The target is a bacterial L-fucose mutarotase.

Target sequence: MLKGIPSLLSPELLKIMMEMGHGDELVLGDGNFPAASCAQRLIRLDGHGVPEILDAILSLFPLDTYVDAPVAVMQVADSDPTVPVIWDEYRRIIAKHQPAKIQEIERFAFYDRARKSYAIIATGETALYANIILKKGVVKE

Starting nanobody, numbered sequentially along the chain: QVQLQESGGGLVQPGGSLRLSCAASGTILSLYENGWYRQAPGKERELVASIYRSGRTLYAESVEGRFTISRDNVKNTLYLQMNSLKPEDTAMYYCRDRRHDSWGQGTQVTVSS

A model of the two together, with the target as the first chain:
Amino acid sequence: MLKGIPSLLSPELLKIMMEMGHGDELVLGDGNFPAASCAQRLIRLDGHGVPEILDAILSLFPLDTYVDAPVAVMQVADSDPTVPVIWDEYRRIIAKHQPAKIQEIERFAFYDRARKSYAIIATGETALYANIILKKGVVKE
Amino acid sequence: QVQLQESGGGLVQPGGSLRLSCAASGTILSLYENGWYRQAPGKERELVASIYRSGRTLYAESVEGRFTISRDNVKNTLYLQMNSLKPEDTAMYYCRDRRHDSWGQGTQVTVSS
């Protein structure tokens, strides 16, 4: 463990976040997300939900400011009555660390983005439509 | 089956305090993420506070600094300490167990002079 580093952030996850460049993307997949089949680099944090992981990541991870919406969630299909209450937690967490817009991406486009991402975190999140993509920005002095 | 029972609501003057409780059965709160939500008449249900498995907390901007969420693992009970209450805090308050997507029946908080 290190001073100033959330203990939830494993050495493997820290290494991946440090290796990511400007514009690389990191996906946090809910428990139903096909993380293992989509990931170029897979990290397992199955014992944790997405909001807790997101809060820990964003304490260190800069969001891109060169795009309108550096954060993306998976759009709920028109036929699905699910209301993803968990997105309210995401909005508050993002606002706390670095205010940024959240875009909604159609399901198949979301999978395509995830396959191109630098890494995917497999989480134990049980909420539906809890998947989130983060685009890395730049650290400024 | 998960059962959540809220209590502690009531009528209070602006600037007052209340402590809400949510007794849980059929789940172990310390193993999962839990939270308080509220709904005012004619408005959507909104997040008030969350507590995560690690004990980390998250608050809505409108209540930060005034409300405190906590969990008693021995009693399997979730709490919301509400200080410096405002008329805008008037709502039905619900506790939620995210693991099972379960809600309590709610407890009414009314802040008026």

All structures and outcomes here are computed rather than measured, so real binding may differ.

## Trial 1: R56S/H100Y

On a quick pass, R56S/H100Y is predicted to hurt binding relative to the starting design, the current lead. Binder R56 in CDR2 forms a salt bridge with target D55, which serine cannot keep, while H100 in CDR3 has no stable contact. The variant cannot be placed reliably on the target. The lost bridge is a plausible cause, but neither substitution is tested alone.

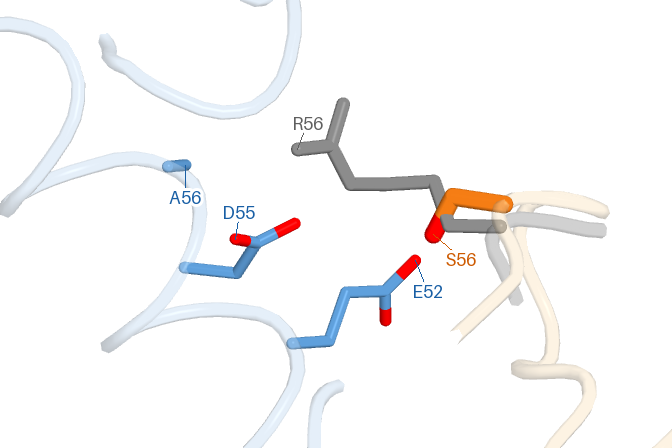
R56S near target E52, D55 and A56, with the old side chain gray, the new one orange and target residues blue. Each close-up shows one of several predicted models, with close polar atoms joined by dashes; the text follows the consensus of the predictions, so the two can differ.

## Trial 2: Y52L

With Y52L, the complex is expected to form less readily. Binder Y52 in CDR2 rests against target P51 and E52 and hydrogen-bonds to E89. The leucine variant has no dependable modelled position, perhaps because it lacks both the broad ring and the hydrogen-bond donor.

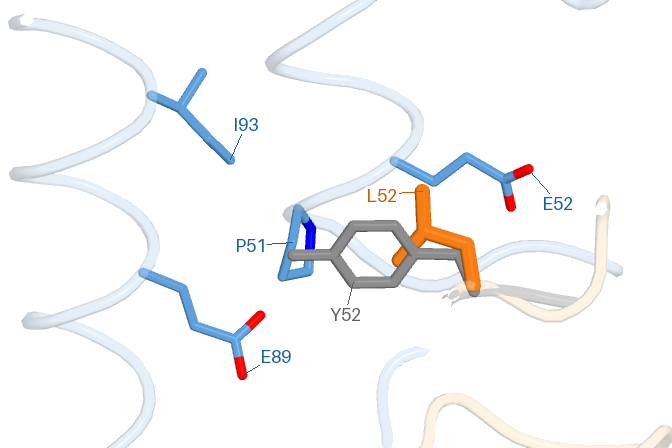
Y52L laid onto the earlier design's pose, with target P51, E52, E89 and I93.

## Trial 3: R53N/R96K

R53N/R96K may make the binder less potent than the current lead in the prediction. Binder R53 in CDR2 hydrogen-bonds to the backbone of target G47, and R96 in CDR3 lies against target V85. Asparagine gives up reach and charge, while lysine loses arginine's flat end. The resulting complex is too uncertain to show which matters.

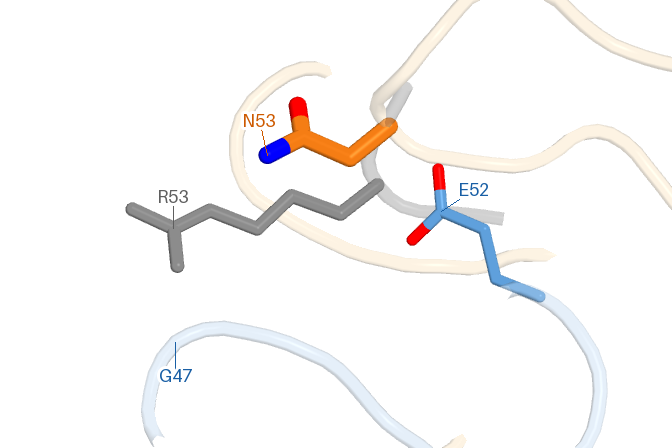
R53N near target G47 and E52.

## Trial 4: L58D

There is reason to expect that L58D weakens binding. Binder L58 in CDR2 nestles against E89, R92 and I93 on a target helix. No trustworthy arrangement emerges with aspartate, which probably sacrifices nonpolar contact and brings a negative charge close to E89.

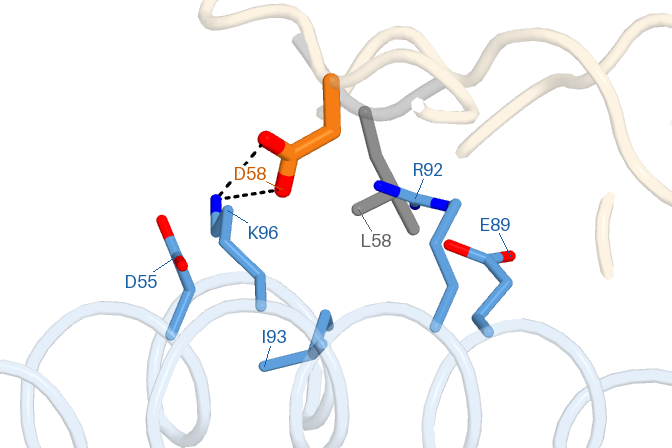
L58D among target D55, E89, R92, I93 and K96.

## Trial 5: L58V

L58V versus the current lead: predicted weaker. Valine stays hydrophobic, yet this variant also fails to settle convincingly on the target. Being shorter and branched nearer the backbone, it may not fill the space leucine occupies against target E89, R92 and I93.

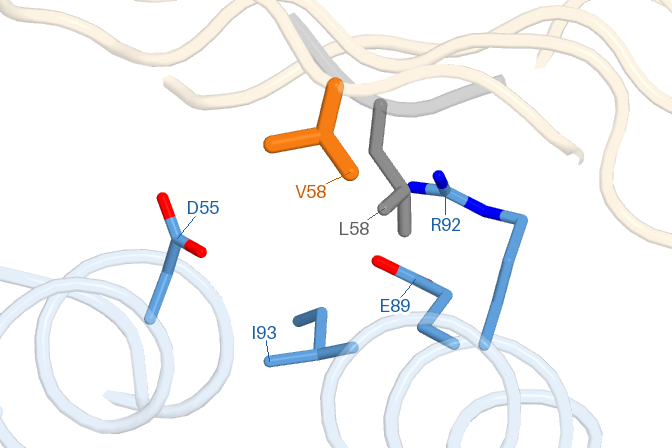
L58V beside target D55, E89, R92 and I93.

## Trial 6: S50P

When S50P is applied, the hold on the target is expected to weaken. Binder S50 in CDR2 hydrogen-bonds to target E89. Proline has no donor and may also distort the local backbone, though the modelled complex is too unreliable to confirm either effect.

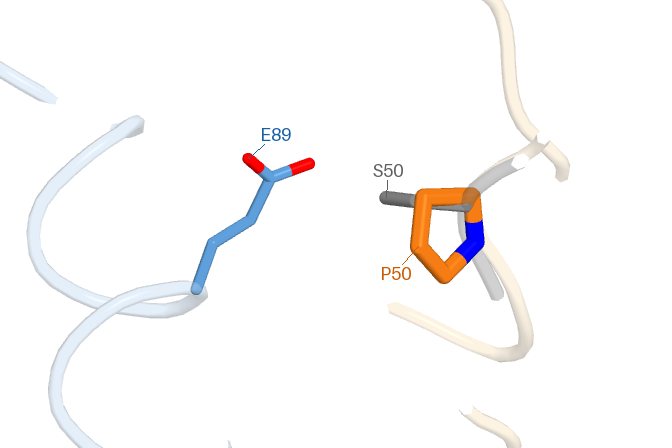
S50P next to target E89.

## Trial 7: L58M/R98K

At first look, L58M/R98K seems to hurt predicted binding, so the starting design remains the current lead. Binder R98 in CDR3 touches target I86 and forms salt bridges with E89 and E125. Lysine keeps the charge but may span those carboxylates less well, and methionine changes the shape at binder position 58. With no clear placement for the variant, either could be responsible.

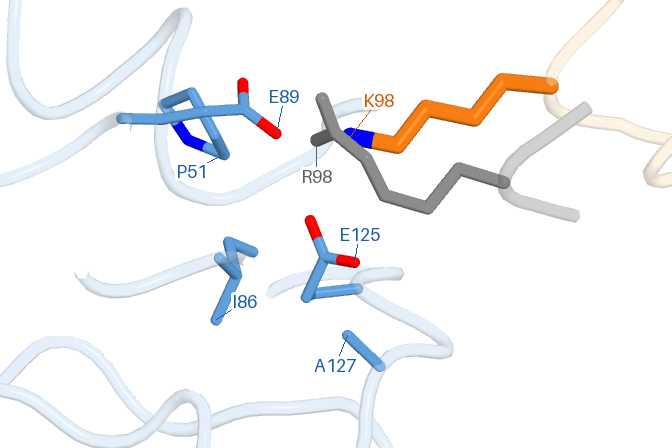
R98K among target P51, I86, E89, E125 and A127.

## Trial 8: R99Q

With R99Q, the complex is predicted to form far more readily, and this variant becomes the current lead. Binder R99 in CDR3 leans on target T126, whereas Q99 hydrogen-bonds to it through the backbone.

Binder Y32 now touches target G49 and hydrogen-bonds to E125 and the G124 backbone. Binder E33 is no longer close to the like charge of target E125, although binder Y37 loses its hydrogen bond to E89. The smaller, neutral side chain may let the binder settle better against this target loop.

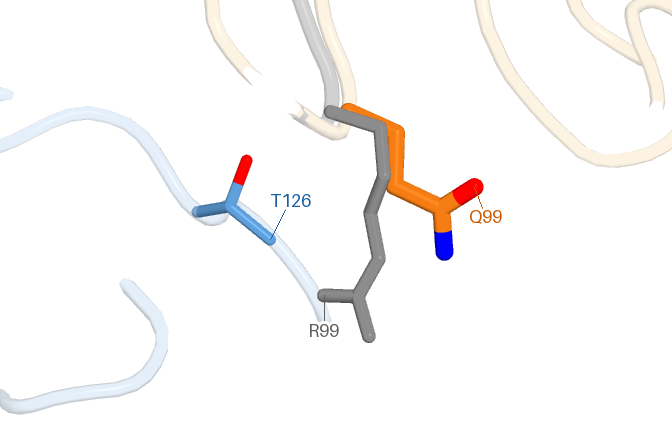
R99Q beside target T126.

## Trial 9: E33D/Y52W

E33D/Y52W is expected to make the binder more potent, and both substitutions carry forward. In the current lead, binder Y52 touches target P51, E52 and D55 and hydrogen-bonds to D55. W52 covers the same residues, extends to I93 and hydrogen-bonds to E89 instead. In CDR1, binder E33 touches target P51 and sits near the like charge of E89, while D33 lies near E52 and E125, so repulsion probably persists.

Binder L47 gains contact with target D88, and binder R53 with H48 and the G124 backbone, while the recent contacts of binder Y32 disappear. The larger ring is a tempting explanation, but the credit belongs to the pair.

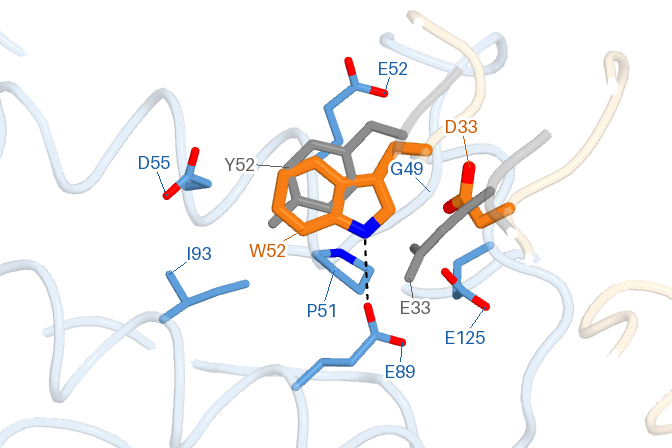
Y52W and E33D with target G49, P51, E52, D55, E89, I93 and E125.

## Trial 10: R53K/S54D

There is reason to expect much weaker binding from R53K/S54D. Binder K53 keeps arginine's hydrogen bond to the target G47 backbone but loses G124 and H48. In CDR2, binder S54 hydrogen-bonds to target E52. D54 still touches E52 and bonds to it through the backbone, but now sets one carboxylate beside another, a likely penalty. Binder R56 gains a hydrogen bond to the E52 backbone, and binder R98 loses contact with A127.

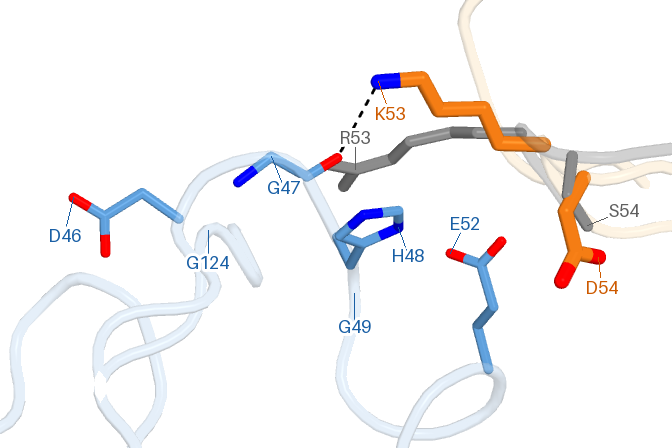
R53K and S54D with target D46, G47, H48, G49, E52 and G124.

## Trial 11: S50K/Q99Y

S50K/Q99Y versus the current lead: predicted far weaker. Binder K50 replaces serine's hydrogen bond to target E89 with a salt bridge, which looks attractive in isolation. However, binder Y99 loses glutamine's hold on target T126, and framework residues Y37 and L47 lose target V85 and D88, respectively. Binder R56 presses against target D55 and A56 and approaches the like charge of K96. Either bulkier side chain may be shifting the binder.

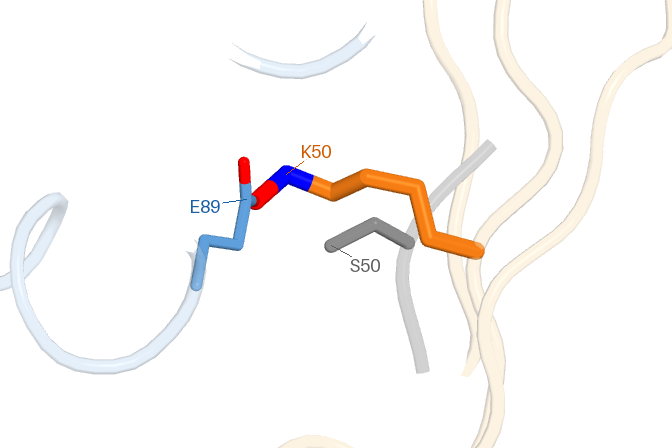
S50K next to target E89.

## Trial 12: R96Y

When R96Y is applied, modelled binding strengthens, and the variant becomes the current lead. Binder position 96 lies against target V85 both before and after, so the contacts alone do not explain the gain. An uncharged aromatic ring may simply suit a nonpolar valine better than arginine does.

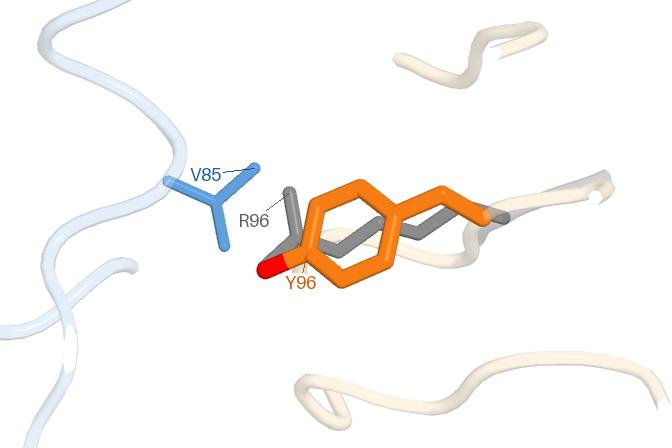
R96Y against target V85.

## Trial 13: R98Y

A quick check predicts that R98Y hurts binding badly. In the current lead, binder R98 touches target P51, I86 and A127 and forms salt bridges with E89 and E125. Y98 instead rests on V85 and E89, with a hydrogen bond to E89, and binder R53 loses target H48. A neutral ring apparently cannot replace a long cation between these glutamates.

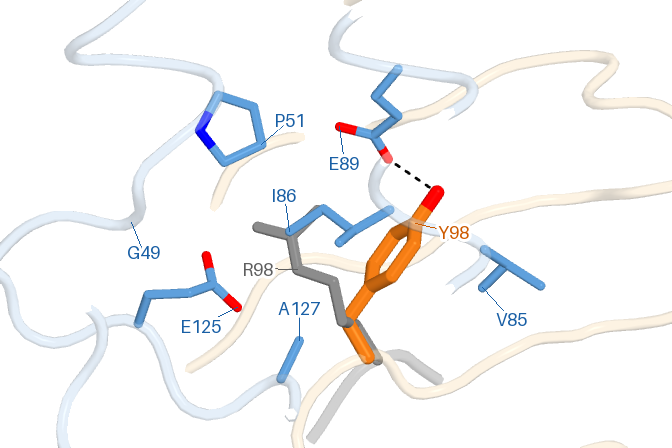
R98Y among target G49, P51, V85, I86, E89, E125 and A127.

## Trial 14: S54D/R98N

With S54D/R98N, the complex is expected to form far less readily, and no credible arrangement is found. Binder N98 lacks the charge for salt bridges with target E89 and E125, while D54 puts an acid where serine bonds to target E52. Both changes plausibly work against this acidic surface, but their shares cannot be separated.

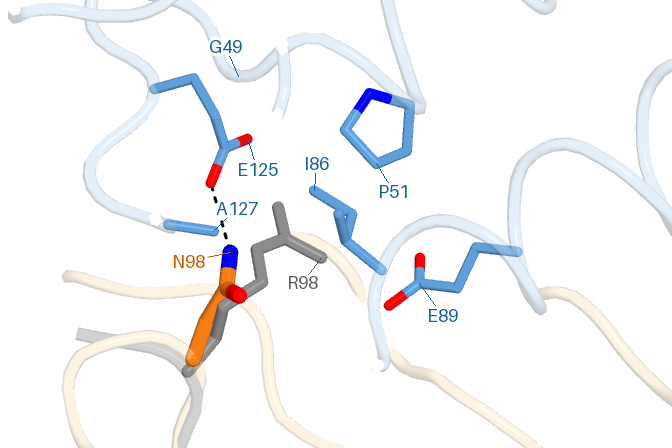
R98N among target G49, P51, I86, E89, E125 and A127.

## Trial 15: R53Y

R53Y may leave the binder less potent than the current lead, going by the prediction. Binder R53 lies against target H48, whereas Y53 only grazes G47 and E52. The cause could be the lost contact, the lost positive charge or a poor fit of the rigid ring.

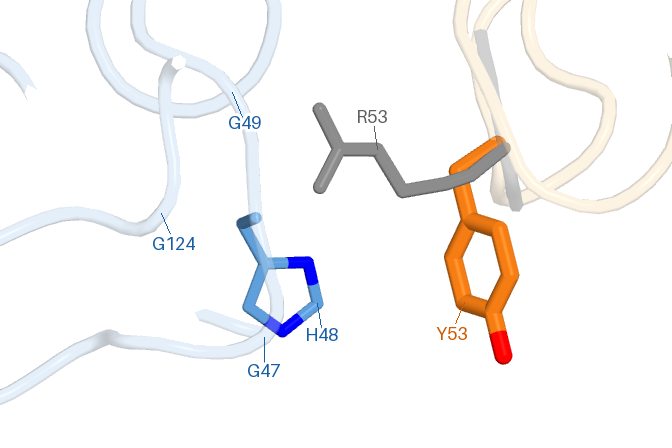
R53Y near target G47, H48, G49 and G124.

## Trial 16: R53K

There is reason to expect that R53K leaves binding about unchanged, and the current lead stays. Binder K53 also loses target H48 and only brushes G47, so that lost contact is unlikely to explain the tyrosine result. A flexible, positive side chain may be what counts. This also points to S54D as the main liability in trial 10, although that trial uses an earlier lead.

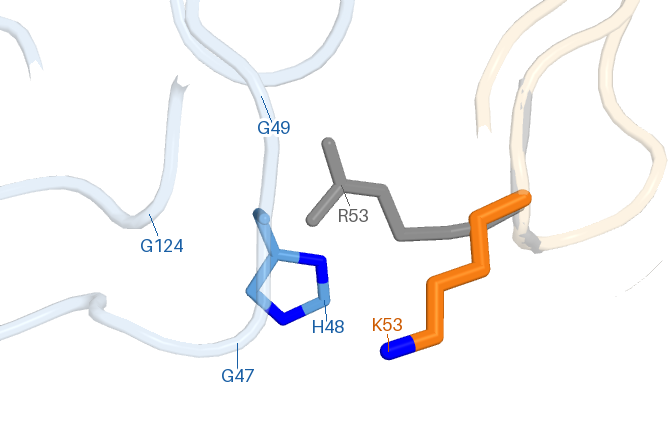
R53K near target G47, H48, G49 and G124.

## The overall best design

The best design comes from trial 12 and carries E33D/Y52W/R96Y/R99Q. It is predicted to bind far better than the start, with a confidently modelled interface.

Final sequence: QVQLQESGGGLVQPGGSLRLSCAASGTILSLYDNGWYRQAPGKERELVASIWRSGRTLYAESVEGRFTISRDNVKNTLYLQMNSLKPEDTAMYYCYDRQHDSWGQGTQVTVSS

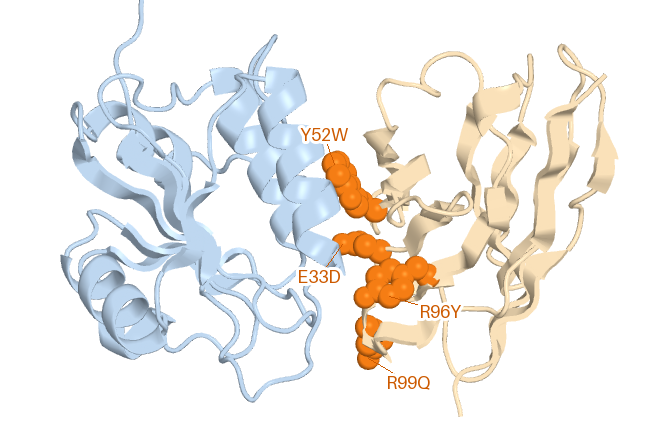
The final complex, with the target pale blue, the binder pale orange and side chains that differ from the start as orange spheres.

## What this target wants

The predictions favor positive charges and hydrogen-bond donors facing the target's acids. Binder R98 bridges target E89 and E125, and binder R56 bridges E52 and D55. The small hydroxyls of binder S50 and S54 bond to E89 and E52, respectively. Binder position 53 accepts arginine or lysine.

Nonpolar contact needs the right shape. The models favor an aromatic donor at binder position 52, with tryptophan covering target P51 and I93, and leucine at 58 against target E89, R92 and I93. Tyrosine at binder 96 joins framework Y37 and W103 around target V85, and glutamine at binder 99 suits target T126. Binder L47, Y59 and E64 engage target R92, though they are never varied.

Taken singly, the substitutions to avoid are leucine at binder position 52, aspartate or valine at 58, proline at 50, and tyrosine at 53 or especially 98. Aspartate at 54, serine at 56 and the S50K/Q99Y combination also look unfavorable, on evidence from paired changes only. An added salt bridge is no guarantee of better predicted binding when the surrounding contacts give way.